Interviewer: The target is a DUF4404 domain-containing protein from Gammaproteobacteria.

Target sequence: MLPKEKIKGLISELHEKLSATDSSPEQDLLMAQLQAQLDSWEGPKPANGDIKDVVQELLEELEEKHPKAARVMLEILESLGHLGL

Starting minibinder: MELVRLFERKVDAYLERLEEIAEGNEEARRRARRLERILRREVRVAFEIYNGDLSEEEKARYLLAQLEALDRIKEYIEEIVEEERERRRRRRS

Predicted starting complex, target first:
Amino acid sequence: MLPKEKIKGLISELHEKLSATDSSPEQDLLMAQLQAQLDSWEGPKPANGDIKDVVQELLEELEEKHPKAARVMLEILESLGHLGL
Amino acid sequence: MELVRLFERKVDAYLERLEEIAEGNEEARRRARRLERILRREVRVAFEIYNGDLSEEEKARYLLAQLEALDRIKEYIEEIVEEERERRRRRRS
Repeated sequence: MLPKEKIKGLISELHEKLSATDSSPEQDLLMAQLQAQLDSWEGPKPANGDIKDVVQELLEELEEKHPKAARVMLEILESLGHLGL
Repeated sequence: MELVRLFERKVDAYLERLEEIAEGNEEARRRARRLERILRREVRVAFEIYNGDLSEEEKARYLLAQLEALDRIKEYIEEIVEEERERRRRRRS
């Protein structure tokens, strides 16, 4: 499985885990940015580190409130690390 | 490019508002810097989506959802500014 395909699945799972909860405006913007970065990802690696930065900022926002979502975010960061991010 | 210019104008106004609290409470300053990074990224991402290969329908959905989130961000920024004003009234900065 390509790392991009794994990351797509993890992002989909993240959306699911967060869909039933109230969200802050900051969370909403970050989730939309994350999806946009994924949608615009061409080639084997993301063009820049924005996708990693967005995930890290989501983790900071949600780590305590959403521990299951936080674990998905950590998996995303690990997979991005395998791409050299 | 009409929606992207709207994003730019809103972001510029929000960044100006956030500068008013940059020297305030450390927590407020940290939140303002985080929001600044998010807002500047929003402009870059909006340009990338607008110029990219997504369908016009997909572009419109993204940009409209982001505009709604940005409007909520305005309210959030004003809360941060008000919190900093109250802190300053109780203590010297």

Designer: All structures and binding effects here come from computational prediction, not laboratory measurement.

Interviewer: Does Arg44Asn make this a weaker binder?

Designer: Yes, it is predicted to be weaker, so the starting design remains the parent sequence. Arg44, on the binder's second helix, forms a salt bridge with target Asp50. Asparagine is shorter and uncharged, so it probably cannot replace that pairing, and the modelled binding position becomes uncertain.

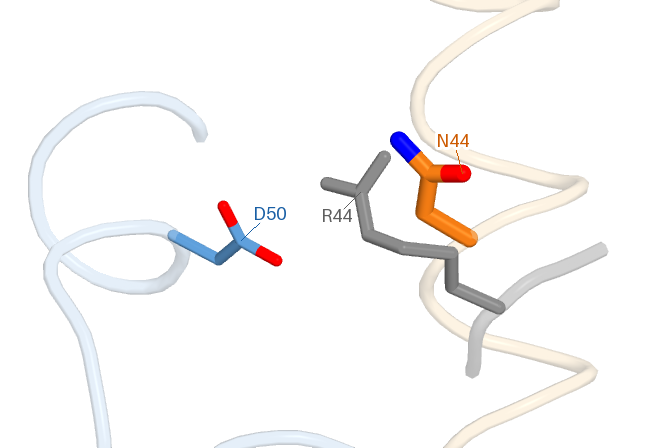
Arg44Asn near target Asp50, with the old side chain gray, the new one orange and target residues blue. These views use one predicted model apiece and draw its polar contacts as dashes; the text counts only contacts that most of the models share.

Interviewer: Where does Leu35Phe/Glu42Leu/Arg72Val stand relative to the parent sequence?

Designer: Far behind in predicted binding, with no reliable placement. On the binder's second helix, Leu35 rests against target Glu26 and Glu42 hydrogen-bonds to target Gln33. Its third-helix Arg72 meets target Pro25 and pairs with Asp28. Leucine and valine cannot make those polar interactions, though no single replacement can be blamed.

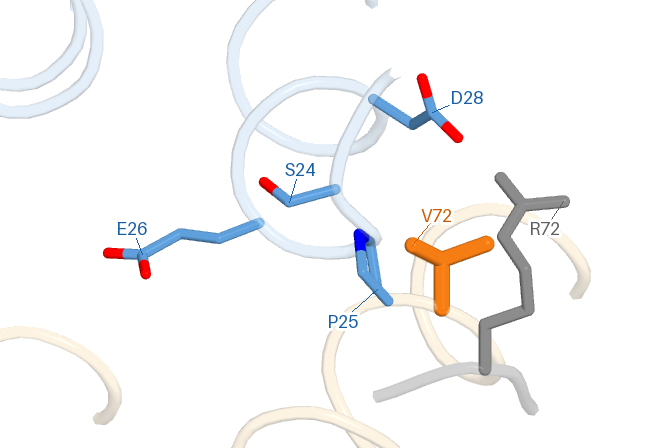
Arg72Val laid onto the earlier pose, near target Pro25, Glu26 and Asp28.

Interviewer: Suppose Ala69Met were present. Would the binder become poorer?

Designer: No, it is predicted to be better, and this becomes the parent sequence. Ala69, on the binder's third helix, contacts target Leu29, whereas methionine reaches target Ala32. The binder shifts, giving up several contacts with target Glu26. A longer nonpolar side chain plausibly fills this hydrophobic patch better.

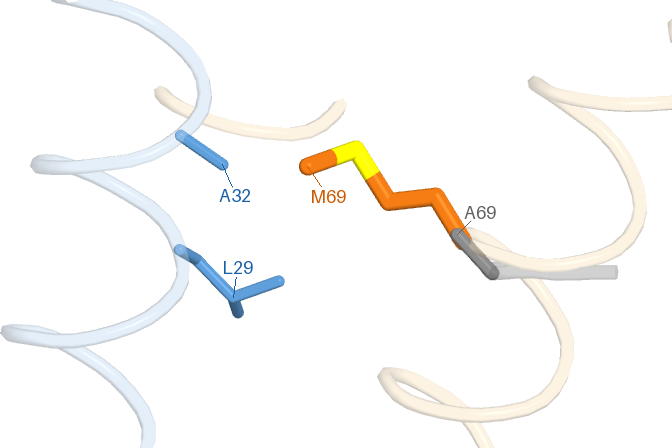
Ala69Met near target Leu29 and Ala32, with the old binder laid onto the new pose.

Interviewer: Does Glu48Arg/Arg92Gly weaken binding?

Designer: Yes, greatly in the prediction, so neither is kept. The binder's second-helix Glu48 only grazes target Asn48, while arginine pairs with target Asp50. Binder position 92, near the chain's end, makes no lasting contact either way. The binder's Arg34 loses its salt bridge to target Glu60 and its Arg37 stops packing against target Glu57, but that hardly explains so large a drop.

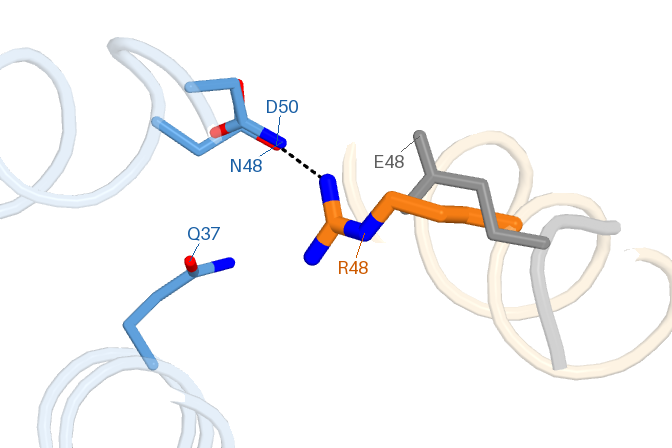
Glu48Arg near target Gln37, Asn48 and Asp50.

Interviewer: How does Ala65Thr compare with the parent sequence?

Designer: It falls behind in predicted binding. Neither residue at this third-helix position holds a contact with the target, so contacts offer no explanation. Threonine generally suits helices less well than alanine, which might matter.

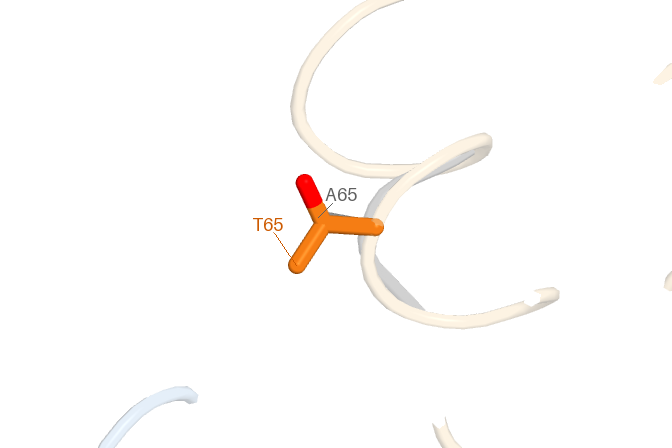
Ala65Thr, with the old binder laid onto the new pose and no target residue close enough to draw.

Interviewer: With Arg37Gln/Arg41Trp/Ile73Val, would the binder be poorer?

Designer: Yes, far poorer in the prediction, and its placement is unresolved. Both second-helix arginines form salt bridges with target Glu57, and the binder's Arg41 also hydrogen-bonds to target Gln33 and lies against Asp50 and Val54. Its third-helix Ile73 contacts target Leu29. Removing positive charge opposite an acidic surface is a likely cost, though the effects cannot be separated.

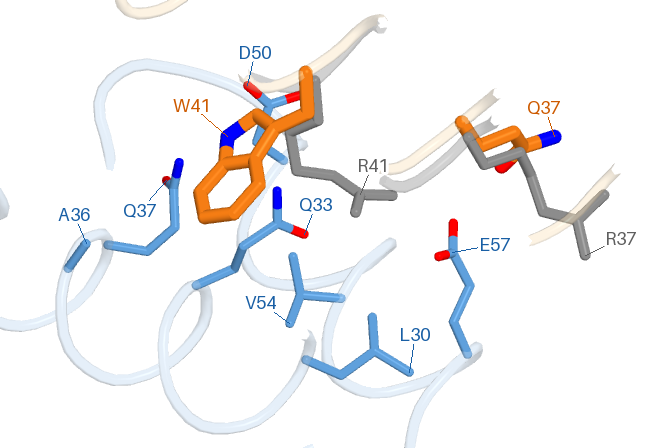
Arg41Trp and Arg37Gln laid onto the earlier pose, near target Gln33, Asp50, Val54 and Glu57.

Interviewer: Does Val45Ile make binding weaker?

Designer: Yes, the prediction is weaker, and the parent sequence stays. Val45, on the binder's second helix, just brushes target Gln37, while the larger isoleucine settles against target Gln33. That added contact leaves the decline unexplained.

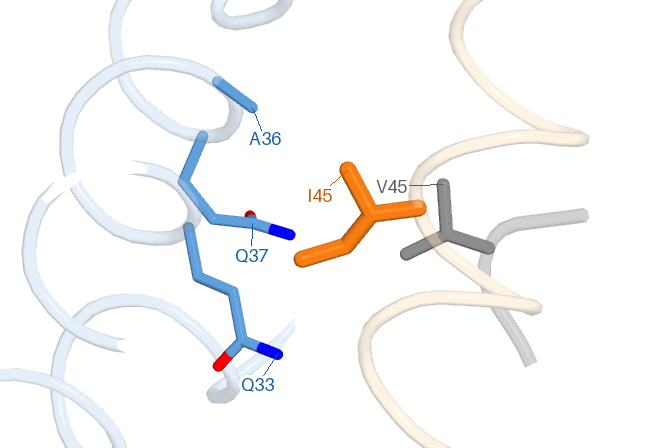
Val45Ile near target Gln33, Ala36 and Gln37.

Interviewer: Where does Arg34Lys stand?

Designer: Behind the parent sequence in predicted binding. The binder's second-helix Arg34 lies against target Glu26, Glu57 and Glu61, with salt bridges to Glu60 and Glu61. Lysine retains only the Glu61 bridge, perhaps because its smaller charged tip spans less of this acidic cluster.

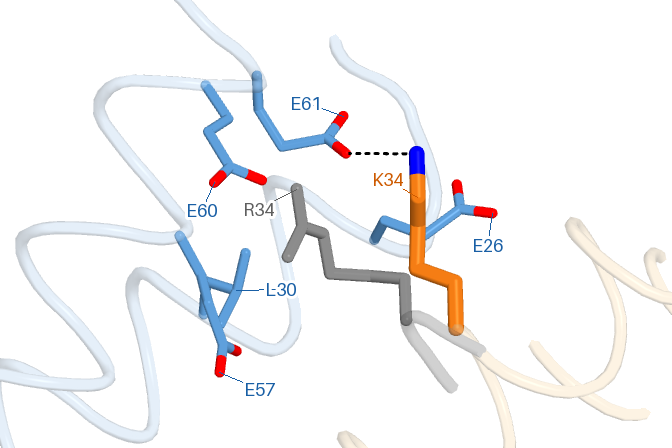
Arg34Lys near target Glu26, Glu57, Glu60 and Glu61.

Interviewer: Suppose we have Arg34His/Ile38Trp. Is the binder poorer?

Designer: Yes, much poorer as modelled, with no dependable binding position. Histidine is mostly neutral, a poor substitute opposite those glutamates. The binder's second-helix Ile38 nestles against target Leu29 and Leu30, with a backbone hydrogen bond to Gln33, and tryptophan may be too bulky there. Either replacement could be responsible.

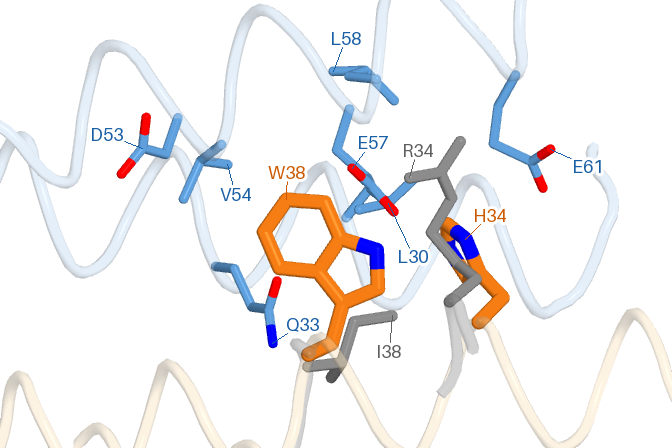
Ile38Trp and Arg34His near target Leu30, Gln33, Glu57 and Glu61.

Interviewer: Does Arg34Lys/Val45Ile/Tyr76Val give a weaker binder?

Designer: No, a far stronger one in the prediction, and all three enter the parent sequence. The binder's Lys34 keeps the bridge to target Glu61 but not Glu60, and its Ile45 skims target Gln37 and Asp50. Its third-helix Val76 contacts target Pro25 and Leu29, as tyrosine does, and its Arg44 gains a bridge to target Asp53. The first two replacements each fare worse alone, so the smaller Val76 may let the helices seat differently. It is never tried alone, however, so the gain belongs to the combination.

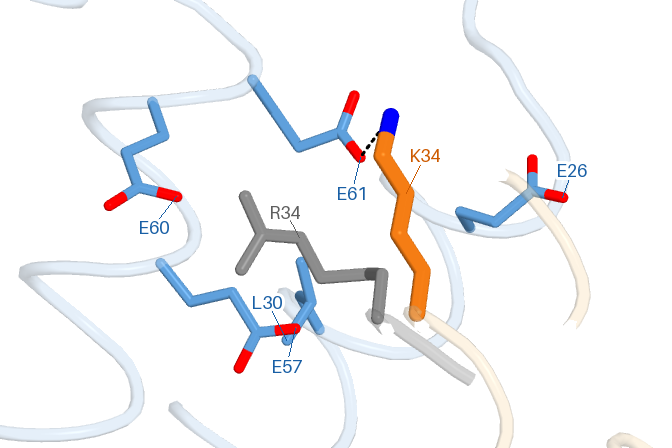
Arg34Lys near target Glu26, Glu60 and Glu61.

Interviewer: Where does Lys34Arg/Ile38Ala/Asp53Glu stand against this parent sequence?

Designer: Far behind in predicted binding, without a trustworthy placement. Binder position 34 stays positive, and the binder's loop residue Asp53 has no stable target contact to lose. Alanine at 38 removes most of the side chain lying against target Leu29, Leu30 and Gln33, making it the likeliest cause, though an unproven one.

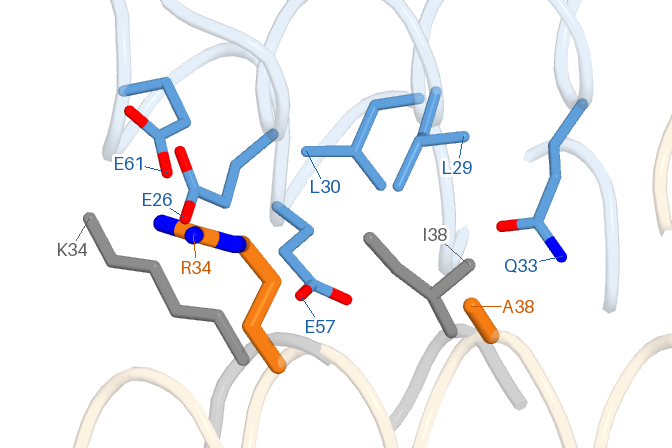
Ile38Ala and Lys34Arg laid onto the earlier pose, near target Leu29, Leu30, Gln33 and Glu61.

Interviewer: If Glu48Arg/Gln66Arg were present, would binding be poorer?

Designer: No, it is predicted to be better, and both join the parent sequence. The binder's Glu48 hydrogen-bonds to target Asn48 but sits near the like-charged Asp50. Arginine removes that repulsion and lightly touches target Ser40, Ala47 and Asn48. The binder's third-helix Arg66 grazes target Ala36, where glutamine makes no lasting contact. Its Arg41 and Arg44 now lie against target Asp50, although the bridge to target Asp53 goes. Extra positive charge may suit this acidic target, but Glu48Arg also appears in an earlier, much weaker design, so it earns no separate credit.

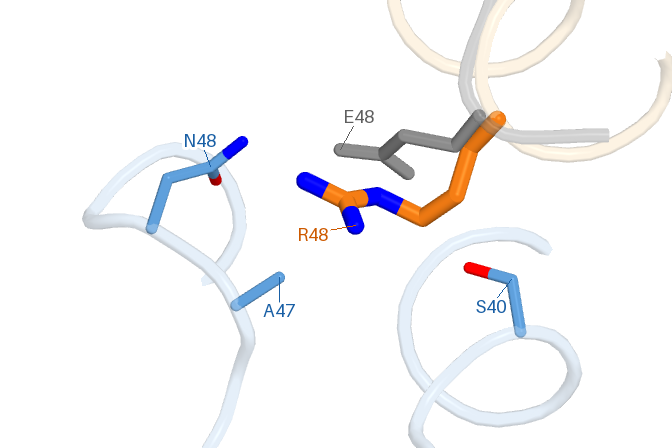
Glu48Arg near target Ser40, Ala47 and Asn48, with the old binder laid onto the new pose.

Interviewer: Does Lys34Asn/Glu42Leu weaken the binder?

Designer: Yes, sharply in the prediction, and its position is left in doubt. Asparagine cannot keep lysine's salt bridge to target Glu61, nor can leucine keep glutamate's hydrogen bond to target Gln33. Both designs containing Glu42Leu fare badly, but each carries other replacements.

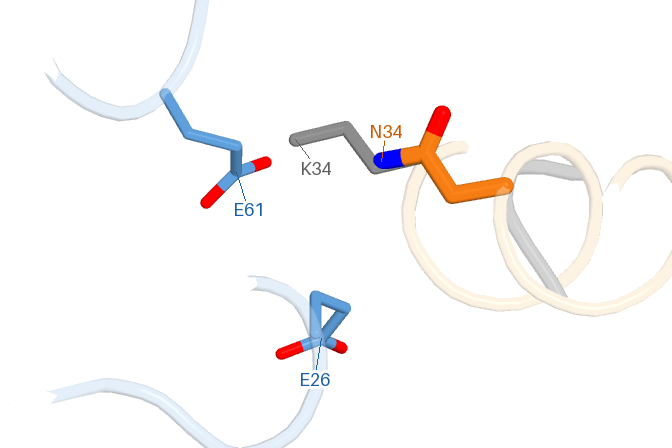
Lys34Asn laid onto the earlier pose, near target Glu26 and Glu61.

Interviewer: How does Arg31Met/Ile38Phe compare?

Designer: Its predicted binding is far behind the parent sequence. The binder's second-helix Arg31 pairs with target Glu26, whereas methionine lies against target Glu61 and Leu62. Phenylalanine at 38 leaves target Leu29 and Leu30 for Ile51, Val54, Val55 and Leu58. The binder sits differently altogether, perhaps because the lost charge and added bulk disfavor the original fit.

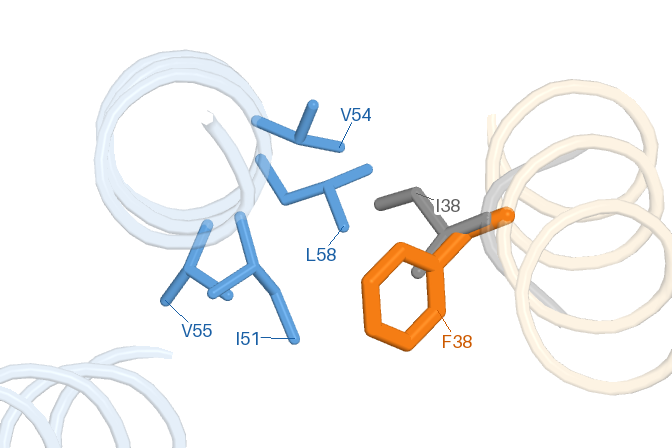
Ile38Phe near target Ile51, Val54, Val55 and Leu58, with the old binder laid onto the new pose.

Interviewer: Suppose Arg37Ala were present. Would the binder be poorer?

Designer: No, it is predicted to be about as good, and the parent sequence stays. Alanine gives up the salt bridge to target Glu57 and only brushes that residue. The binder's Arg41 also pairs with Glu57, which may make this bridge dispensable.

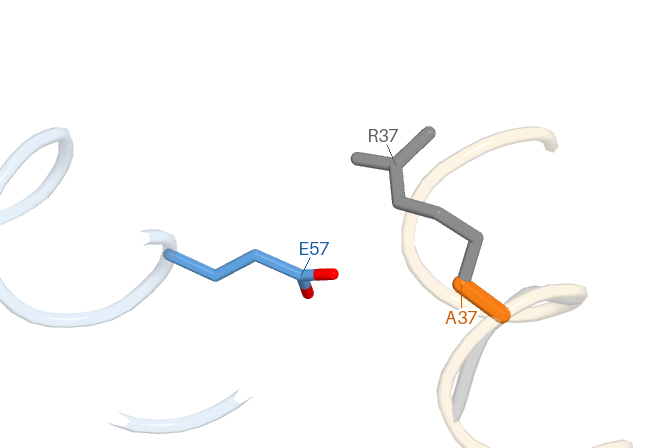
Arg37Ala beside target Glu57.

Interviewer: Does Ile38Met make binding weaker?

Designer: No, predicted binding is essentially unchanged, and isoleucine stays. Methionine preserves the packing against target Leu29 and Leu30 and the backbone hydrogen bond to Gln33, while also reaching Glu26. A flexible hydrophobic side chain of similar size apparently serves equally well.

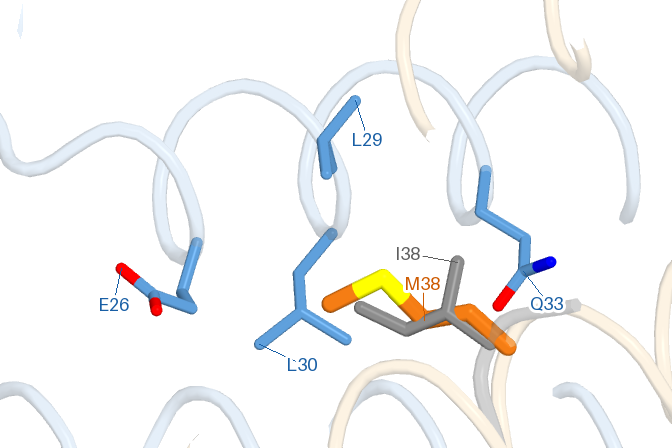
Ile38Met near target Glu26, Leu29, Leu30 and Gln33.

Interviewer: Where does Glu79Arg stand?

Designer: Behind the parent sequence in predicted binding. Either residue at this third-helix position only skims target Pro25. Elsewhere, the binder's Ile38 gains packing with target Gln33, while its Arg44 and Ile45 lose packing with target Asp50 and Gln37. The cost may be indirect, and added positive charge evidently does not help everywhere.

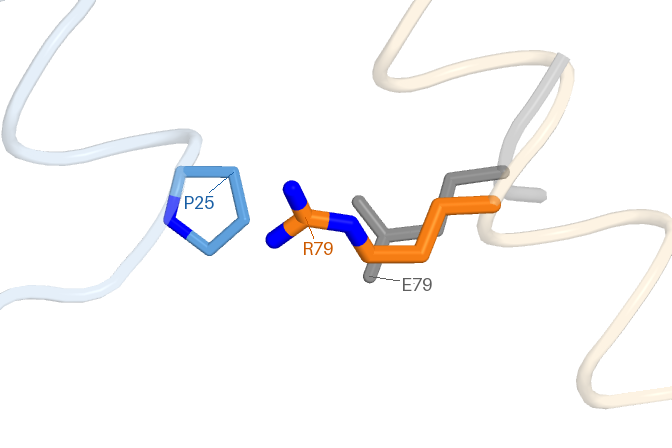
Glu79Arg beside target Pro25.

Interviewer: With Ile38Val/Ile45Arg/Val76Leu, would the binder become poorer?

Designer: Yes, far poorer in the prediction. The binder's Val38 holds on to target Gln33 but loses Leu29 and Leu30. Its Arg45 contacts target Ala36 instead of Gln37, and its Leu76 adds target Glu26 to Pro25 and Leu29. Its Met69 also loses target Leu29. Thinner coverage of the leucines is a plausible cause, though no replacement is isolated.

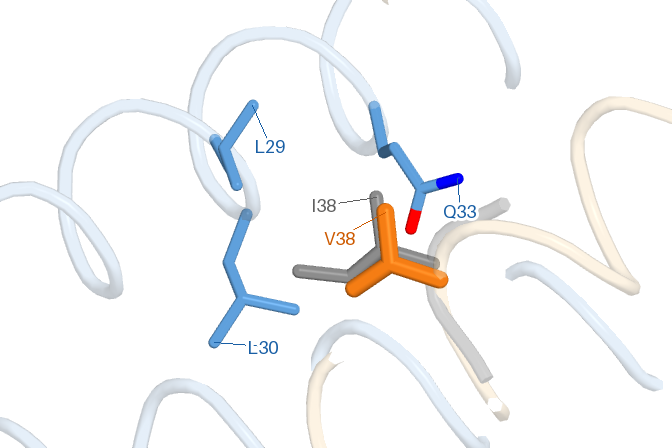
Ile38Val near target Leu29, Leu30 and Gln33.

Interviewer: Does Arg41Lys/Arg44Phe/Ile73Leu weaken binding?

Designer: Yes, the predicted loss is large, so none is kept. The binder's Lys41 pairs with target Asp50 and Asp53, but lacks arginine's hydrogen bond to Gln33, packing against Val54 and bridge to Glu57. Its Phe44 merely grazes target Asp50, while its Leu73 still contacts target Leu29. The arginine replacements seem the likelier causes.

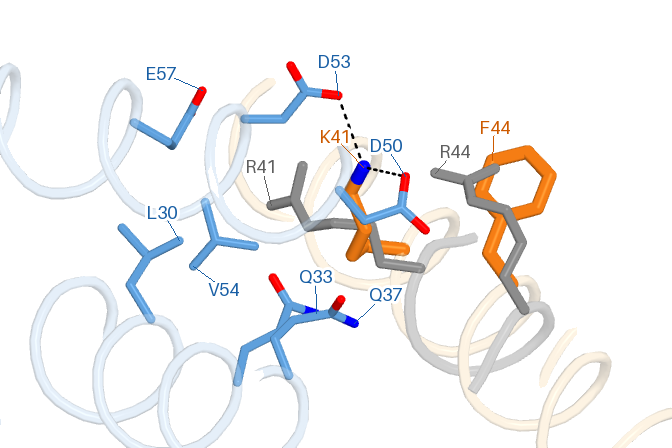
Arg41Lys and Arg44Phe near target Gln33, Asp50, Asp53 and Glu57.

Interviewer: Which design is best overall?

Designer: The one carrying Arg34Lys/Val45Ile/Glu48Arg/Gln66Arg/Ala69Met/Tyr76Val. It is predicted to bind far better than the start, with a confidently modelled interface.

Final sequence: MELVRLFERKVDAYLERLEEIAEGNEEARRRARKLERILRREVRIAFRIYNGDLSEEEKARYLLARLEMLDRIKEVIEEIVEEERERRRRRRS

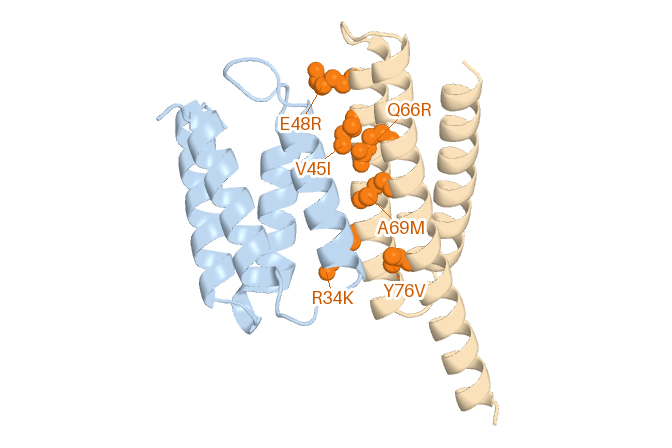
The final complex, with the target pale blue, the binder pale orange and side chains that differ from the start as orange spheres.

Interviewer: What does this target want from a binder?

Designer: The predictions favor hydrophobic coverage of the target's Pro25, Leu29, Leu30 and Ala32. That means isoleucine or methionine at binder position 38, with Met69, Ile73 and Val76 on the third helix. Alongside, they favor positive side chains facing the target's acids: binder Arg31 toward Glu26, Lys34 toward Glu61, Arg41 toward Glu57 and Arg44 toward Asp50. The binder's Arg41 and Glu42 also hydrogen-bond to target Gln33, and its Ile45 rests against target Gln37. Its Arg48 and Arg66 help as a pair, while Arg37 is dispensable.

The predictions disfavor Arg44Asn, Ala65Thr and Glu79Arg. They also disfavor designs with small or aromatic residues at binder position 38, neutral ones at 34, or replacements at 41 or 42, although that evidence comes from combined replacements. Context matters too, since replacements that lower predicted binding alone can belong to a much better combination.